The target, a bacterial DUF488 domain-containing protein, presents a site where arginine and lysine side chains lie among methionine, tryptophan and exposed backbone. A binder must cover the nonpolar patches while compensating any charged or polar group that it takes away from water.

Target sequence: MAGDEVFLERVHDELRARERPEEGPEPPPGERFLVDRMWPRGVSKTAMEGVTWLRAVAPSAELRTWFGHDPDRFAEFSERYRTELESNPEALDPLLSAAGRGPVTLLYAAKDTEHNHAVVLREYLAERSAGGGGGI

The starting design is a 72-residue minibinder with three helices: SDEDIDRMADIYMALWDRLYYLRKDQGLSANDPAVREVRYQLRALEAIAKKYGFDDFDDDEELEEYFLFFLQ

Here is the predicted structure of the unmutated complex.
Amino acid sequence: MAGDEVFLERVHDELRARERPEEGPEPPPGERFLVDRMWPRGVSKTAMEGVTWLRAVAPSAELRTWFGHDPDRFAEFSERYRTELESNPEALDPLLSAAGRGPVTLLYAAKDTEHNHAVVLREYLAERSAGGGGGI
Amino acid sequence: SDEDIDRMADIYMALWDRLYYLRKDQGLSANDPAVREVRYQLRALEAIAKKYGFDDFDDDEELEEYFLFFLQ
């Protein structure tokens, strides 16, 4: 349920689609969250109006430095990032609340659309929704 | 530390906002000393951020296209 309502989009793809709506697909629906710790290059604060900057859910600088965008490290990165999320569950509260109201889109800057933390975060949220249904 | 990255990220965001203000709202050219100073500060922060694995600032034809598109 929650996994079907959580979407991913690169920040720059979303902004480009806003400026040229007839040239490509419509952006995914729902409330927007920037899930990077660093601010995306070339993006004004005004362009991100209405987007919640939720950097508390981003991987630690130490983990990100170790990962170095290396696809061969993605499996271990995923495990370690999930551990970081488990250690600070309150950071997810805005995302979980928004997912309860409707669709959510996670915005990220990384070029590798398959091996990045937003992919892991989306999966993590889907697992919590499935597991949470059993507990509370 | 993550706190240092968060502070740097706030400054980086503010510098981009100022760059758009100088270029779009004030109409200053890319060669204006105020614009060049802001761009210098952005590059300095990007160099620091790359040490922490934030290398989304590398040469990226897509980002340069985006930059030119939104600053025209």

All structures and binding outcomes here come from computation, not experiment. Mutations always refer to the binder, and each variant is compared with the template, the best design up to that point.

## Variant 1: D60→E/F69→R

When introduced into this binder, D60→E/F69→R has no clear effect on predicted binding. At the start of helix 3, the longer carboxylate trades a salt bridge with target K111 for one with target R41, plausibly an even exchange. Position 69 makes no stable contact in either form. The starting design remains the template.

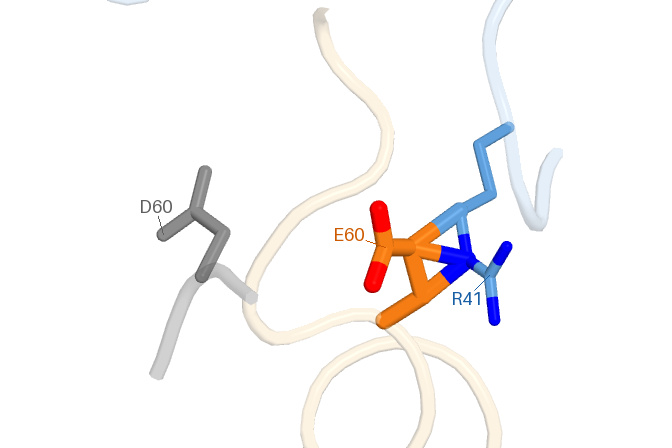
D60→E beside target R41, with the old binder laid onto the new pose, the old side chain gray, the new one orange and target residues blue. Here and below, any dashes link polar atoms that lie close in one sampled model; the text goes by what most predictions agree on, which may be fewer bonds.

## Variant 2: F57→L/Y66→W

With F57→L/Y66→W, predicted binding persists about unchanged. In helix 3, Y66 only grazes target R16, whereas the larger indole lies against target H12, L15, R16 and G42 and hydrogen-bonds to the G42 backbone. Loop residue 57 stays against target R41. Binder L63 loses target H12, however, and such losses may offset the gains. The template stands.

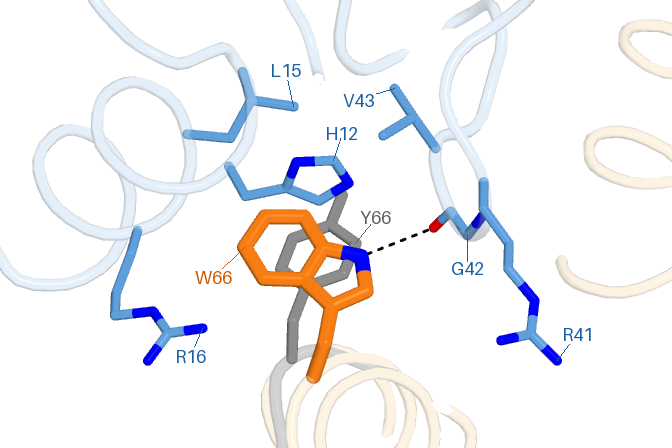
Y66→W with target H12, L15, R16 and R41–V43.

## Variant 3: E46→D/F57→Q/D59→S/Y66→W

The modelled grip of the E46→D/F57→Q/D59→S/Y66→W variant tightens. W66 makes the same contacts as before, and Q57 moves from target R41 to H69 and K111. D46 in helix 2 gives up its bridge to target R41, while S59 only skims that arginine. Binder D56 takes up the bridge, pairs its backbone with that of target K111 and escapes the repulsion of target D36. This rearranged loop may matter, but no mutation can be credited alone. All four enter the new template.

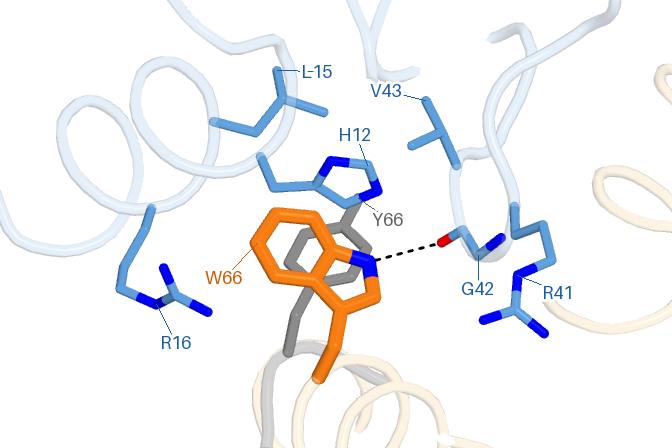
Y66→W in this variant, near target H12, L15, R16 and R41–V43.

## Variant 4: I5→V/I48→K

After I5→V/I48→K, the binder shows parity in predicted affinity with the template. Valine, one carbon smaller, preserves the contact of helix 1 with target R37, and position 48 stays off the interface. Neither mutation is kept.

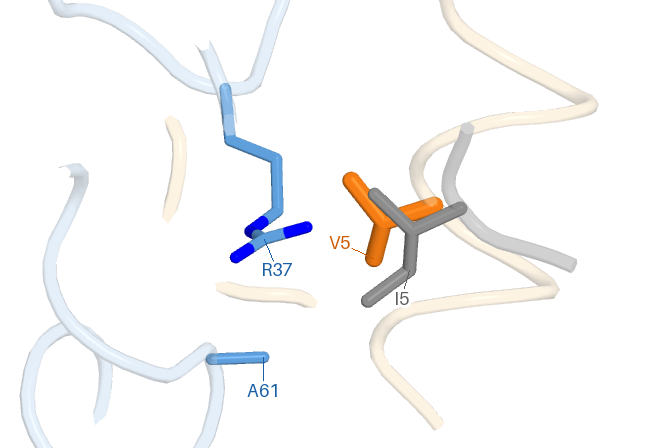
I5→V near target R37 and A61.

## Variant 5: A49→Y/G53→T/D56→W/S59→W

Predicted binding with A49→Y/G53→T/D56→W/S59→W worsens sharply. The larger residues find partners: Y49 reaches target M38 and W39, T53 meets M38, and W59 meets H12 and R41. Yet position 56 loses its salt bridge to target R41 and its backbone bond to K111, and binder I5, D6 and M8 lose their original contacts. The added bulk probably unseats helix 1, and the variant is discarded.

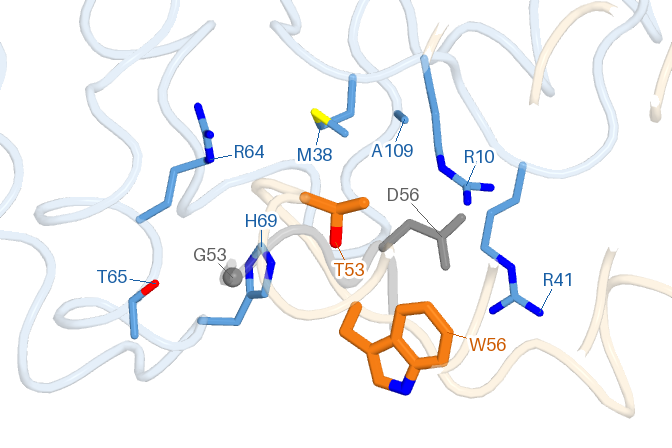
D56→W and G53→T amid target residues including M38, R41, R64 and H69.

## Variant 6: D2→E/W16→Y

In this template, D2→E/W16→Y impairs predicted binding. E2, at the tip of helix 1, adds a salt bridge to target R37, and Y16 still rests on target R41 and G42. Elsewhere, binder Y12 loses target W39 and binder D60 loses its bridge to R41. The smaller ring may support this region less well, though its effect is not isolated. The template is retained.

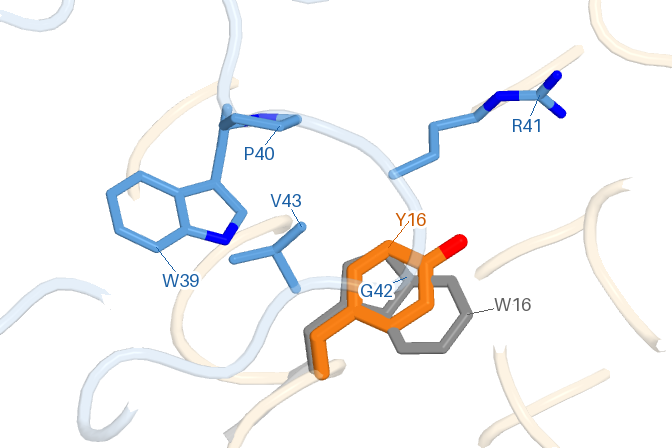
W16→Y against target W39–V43.

## Variant 7: Y12→W/M13→I/Y20→Q/Y52→W

For Y12→W/M13→I/Y20→Q/Y52→W, predicted binding deteriorates greatly. W12 and I13 keep their partners, and position 52 remains marginal. Q20 hydrogen-bonds to target S44 but abandons the tyrosine's hold on G42 and V43. Binder D10 also loses its salt bridge to target R55, and D6 its backbone bond there, suggesting that reshaping this helical face disturbs its polar anchors. Nothing is carried forward.

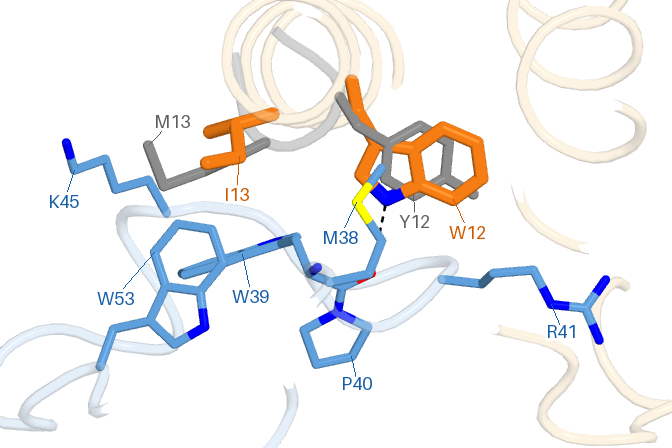
Y12→W and M13→I with target M38–R41, K45 and W53.

## Variant 8: D2→S/D46→E

The computed grip of the D2→S/D46→E variant neither tightens nor loosens appreciably. Serine largely withdraws from target R37, and either acid at position 46 only brushes target R41. Neither aspartate forms a salt bridge in the template, which may explain the tolerance. Both stay in place.

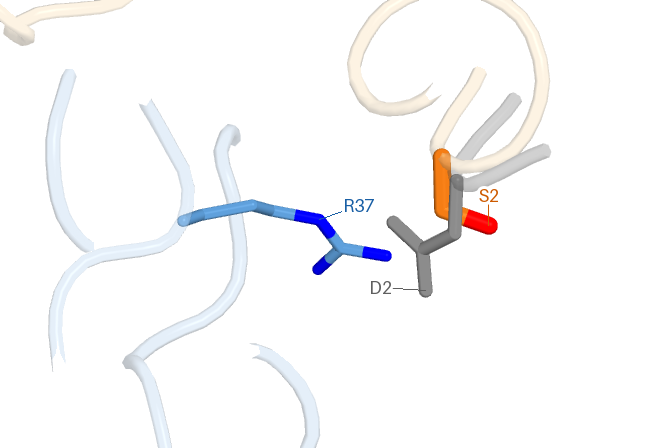
D2→S beside target R37.

## Variant 9: M13→F/W16→Y/D58→E/F70→W

After M13→F/W16→Y/D58→E/F70→W, the binder shows a large loss in predicted affinity. Each new residue keeps the old partners, and E58 even adds a salt bridge to target R16. The losses fall on neighbors in helix 1: Y12 leaves target W39 and R41, and D17 loses its bond to the target K45 backbone. Y12 also lost W39 in the earlier W16→Y variant, hinting that tryptophan helps position it. The template is unchanged.

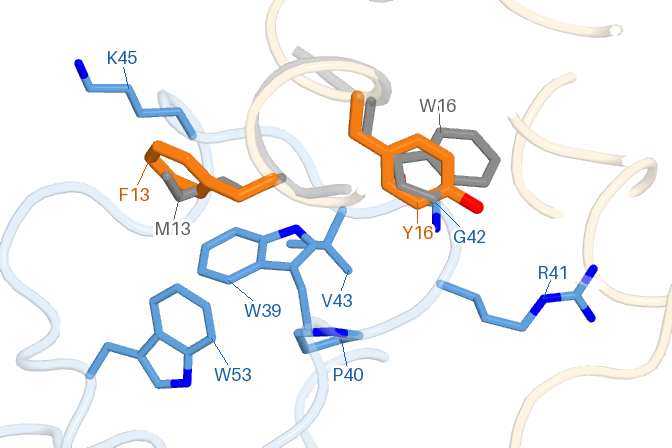
W16→Y and M13→F with target W39–V43, K45 and W53.

## Variant 10: D2→F/D46→M/E62→H/W66→R

Predicted binding with D2→F/D46→M/E62→H/W66→R falls steeply. None of the new residues holds a lasting contact. The salt bridge from E62 to target K111 disappears, as does the whole patch around W66, and binder Y20 releases target G42. Removing three acids and placing arginine near target R16 plausibly works against this basic surface. The variant is dropped.

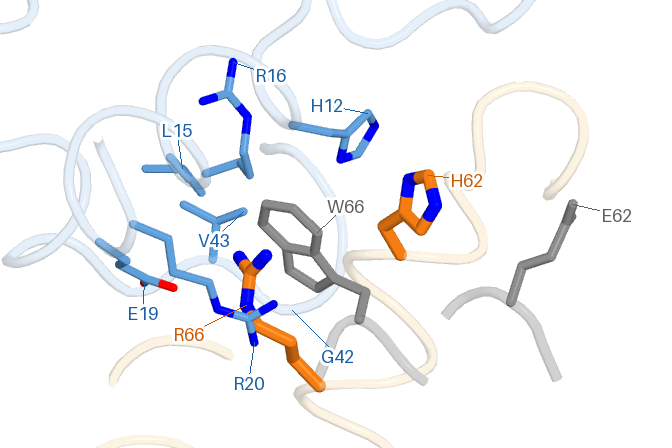
W66→R and E62→H with target residues including H12, L15, R16 and G42.

## Variant 11: D6→N/A9→P/D60→Y/F69→G

Introducing D6→N/A9→P/D60→Y/F69→G severely impairs predicted binding. No reliable pose emerges, so the new contacts are unknown. In the template, D6 bridges target R37 and R55, A9 nestles against M38 and W53, D60 pairs with R41, and F69 covers R16, E19 and R20. Lost charges, a lost ring and a proline within helix 1 could each contribute. The template stands.

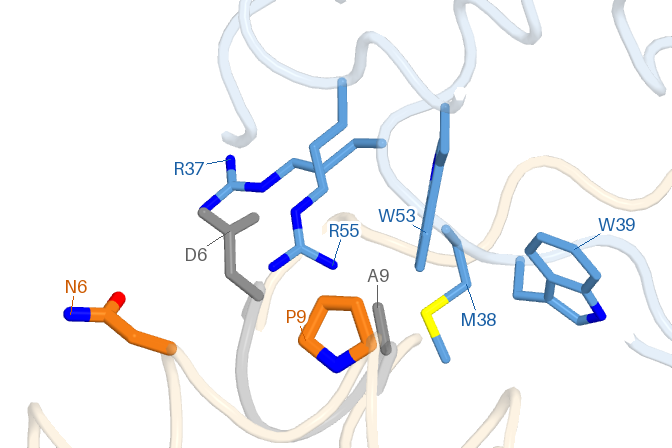
A9→P and D6→N with target R37–W39, W53 and R55.

## Variant 12: D58→S/F70→W

With D58→S/F70→W, predicted binding deteriorates. In the loop, serine keeps the backbone bond to target R41 and adds a hydrogen bond, while the salt bridge to target R10 passes to binder D56. W70 meets target L15 and E19 just as phenylalanine does. These contacts do not explain the decline, and neither mutation is kept.

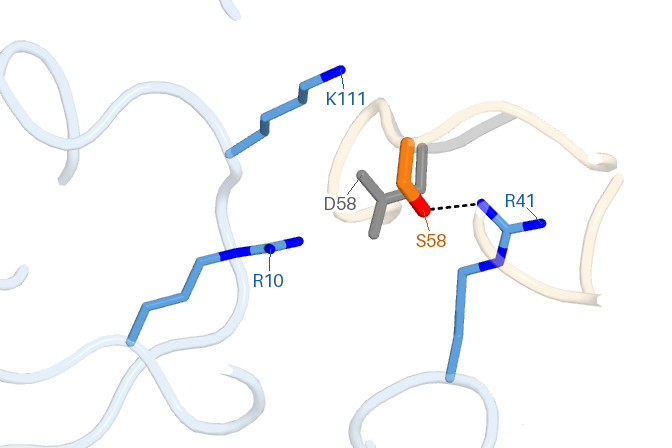
D58→S near target R10, R41 and K111.

## Variant 13: A9→I/D10→Q/Y20→M/D55→Y

The modelled grip of the A9→I/D10→Q/Y20→M/D55→Y variant loosens greatly. Neutral Q10 forfeits the salt bridge to target R55, M20 loses the G42–S44 stretch, and Y55 moves from target H69 to W39 and R41. I9 adds contact with target W39, but binder D2, I5 and D6 lose their hold on target R37, as if the branched side chain props the helix away. The variant is set aside.

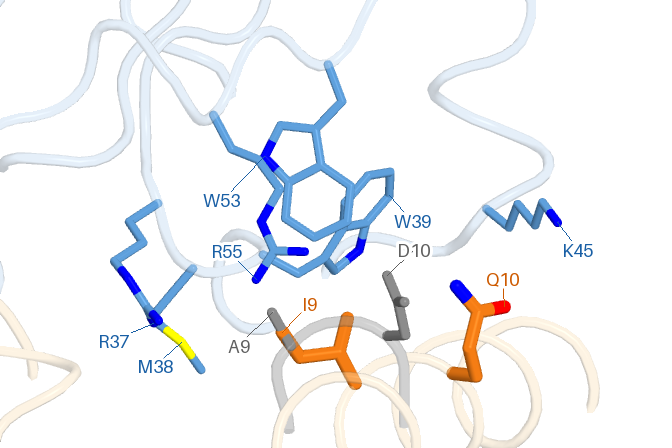
A9→I and D10→Q with target R37–W39, K45, W53 and R55.

## Variant 14: A9→L/D46→V

After A9→L/D46→V, predicted affinity drops far below the template's. Position 46 stays peripheral, though it sheds its charge. Leucine at 9 exchanges target W53 for R37, and binder D2 and I5 again lose that arginine. Although neither variant isolates position 9, the repeated pattern suggests room for little more than a methyl group. The template is retained.

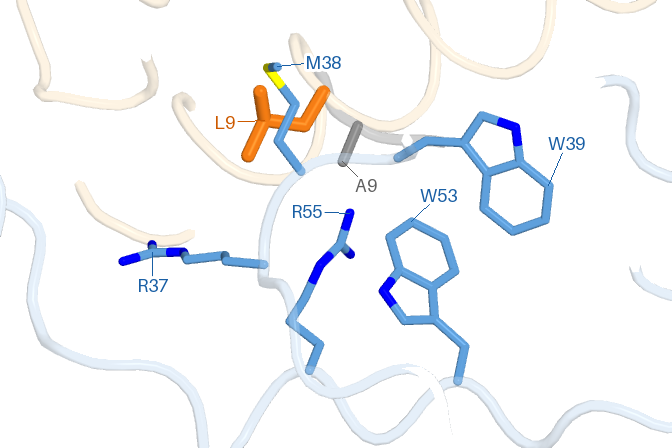
A9→L with target R37–W39, W53 and R55.

## Variant 15: D2→E/D58→L

Predicted binding with D2→E/D58→L improves. The extra methylene lets E2 form a salt bridge with target R37, and it also hydrogen-bonds to the target A61 backbone. L58 gives up the bridge to target R10 but lies against H12 and keeps its backbone bond to R41, so nonpolar contact may compensate for the charge. D2→E also appeared in the weaker variant 6, and the credit cannot be divided. Both mutations join the template.

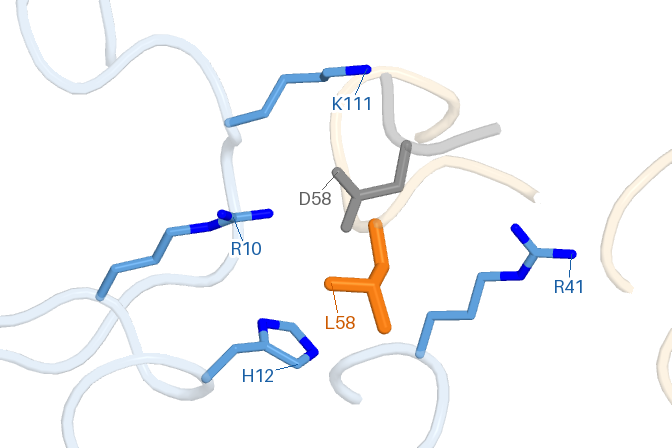
D58→L near target R10, H12, R41 and K111.

## Variant 16: D17→T/D55→T

When introduced into the new template, D17→T/D55→T strongly impairs predicted binding. In helix 1, D17 touches target K45 and hydrogen-bonds to its backbone, whereas T17 makes no lasting contact. In the loop, T55 loses the hydrogen bond to target H69. Threonine, neutral and branched, seems unable to replace the carboxylate at one or both sites. The variant is discarded.

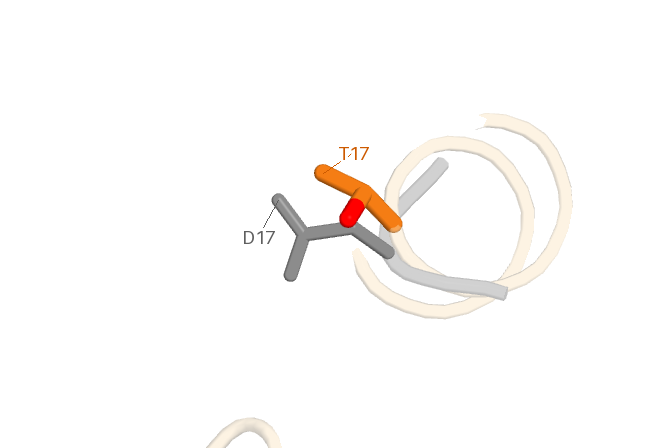
D17→T, with the old binder laid onto the new pose and no target residue close enough to be drawn.

## Variant 17: E2→W/M13→Y/G53→D/F54→W

For E2→W/M13→Y/G53→D/F54→W, predicted binding deteriorates sharply. W2 rests on target A61 and E62 but loses the bridge to R37, while Y13 keeps the methionine's partners. In the loop, D53 loses the backbone bond to target H69, and W54 retains M38 but not R37 or R64. Glycine may permit a loop shape that these replacements disfavor. None is kept.

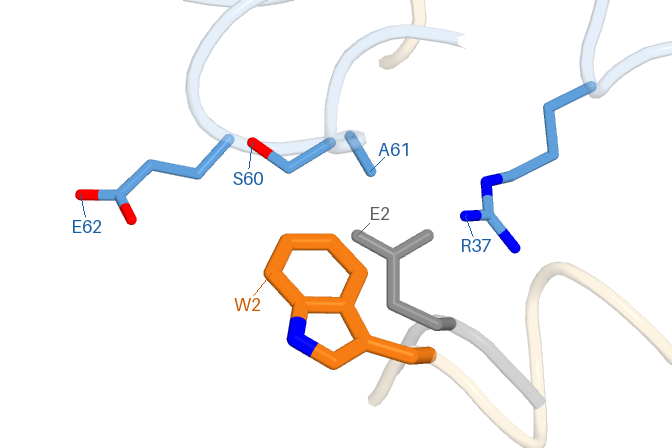
E2→W with target R37 and S60–E62.

## What the target asks of a binder

The best design is variant 15, which carries D2→E/E46→D/F57→Q/D58→L/D59→S/Y66→W and has a confidently modelled interface and better predicted binding than the start: SEEDIDRMADIYMALWDRLYYLRKDQGLSANDPAVREVRYQLRALDAIAKKYGFDDQLSDEELEEWFLFFLQ

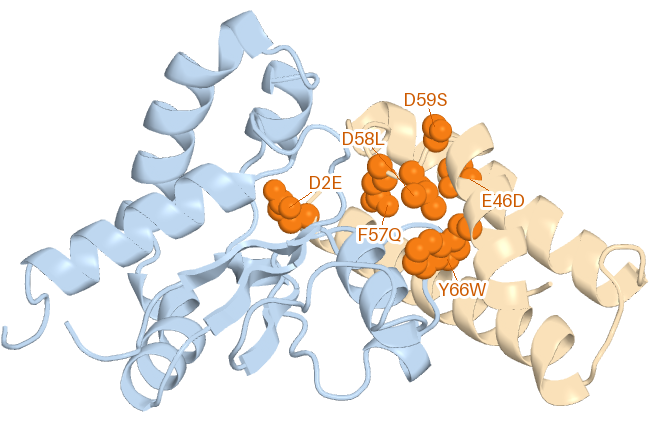
The final complex, with the target pale blue, the binder pale orange and side chains that differ from the start as orange spheres.

The predictions favor a helix 1 that combines acidic anchors with closely fitted nonpolar groups. Binder E2, D6 and D10 pair with target R37 and R55, and D17 bonds to the K45 backbone. Small A9 and flexible M13 lie against target W53, while aromatic Y12, W16 and Y20 follow the target loop from M38 to S44.

In the binder's own loop, the favored design keeps G53 and D55 bonded to target H69, F54 against R37, M38 and R64, and leucine at 58 against H12. Residues 57–59 hydrogen-bond with target R41, which is also paired with binder D46 and D60. In helix 3, W66, F69 and F70 cover the target surface from H12 to R20.

Since mutations always came in groups, the cautions are inferences. The predictions disfavor enlarging position 9, replacing W16 or Y20, crowding the loop with large rings, and removing acids that hold polar contacts, with position 58 as an exception. New contacts appear to help only when helix 1 stays seated.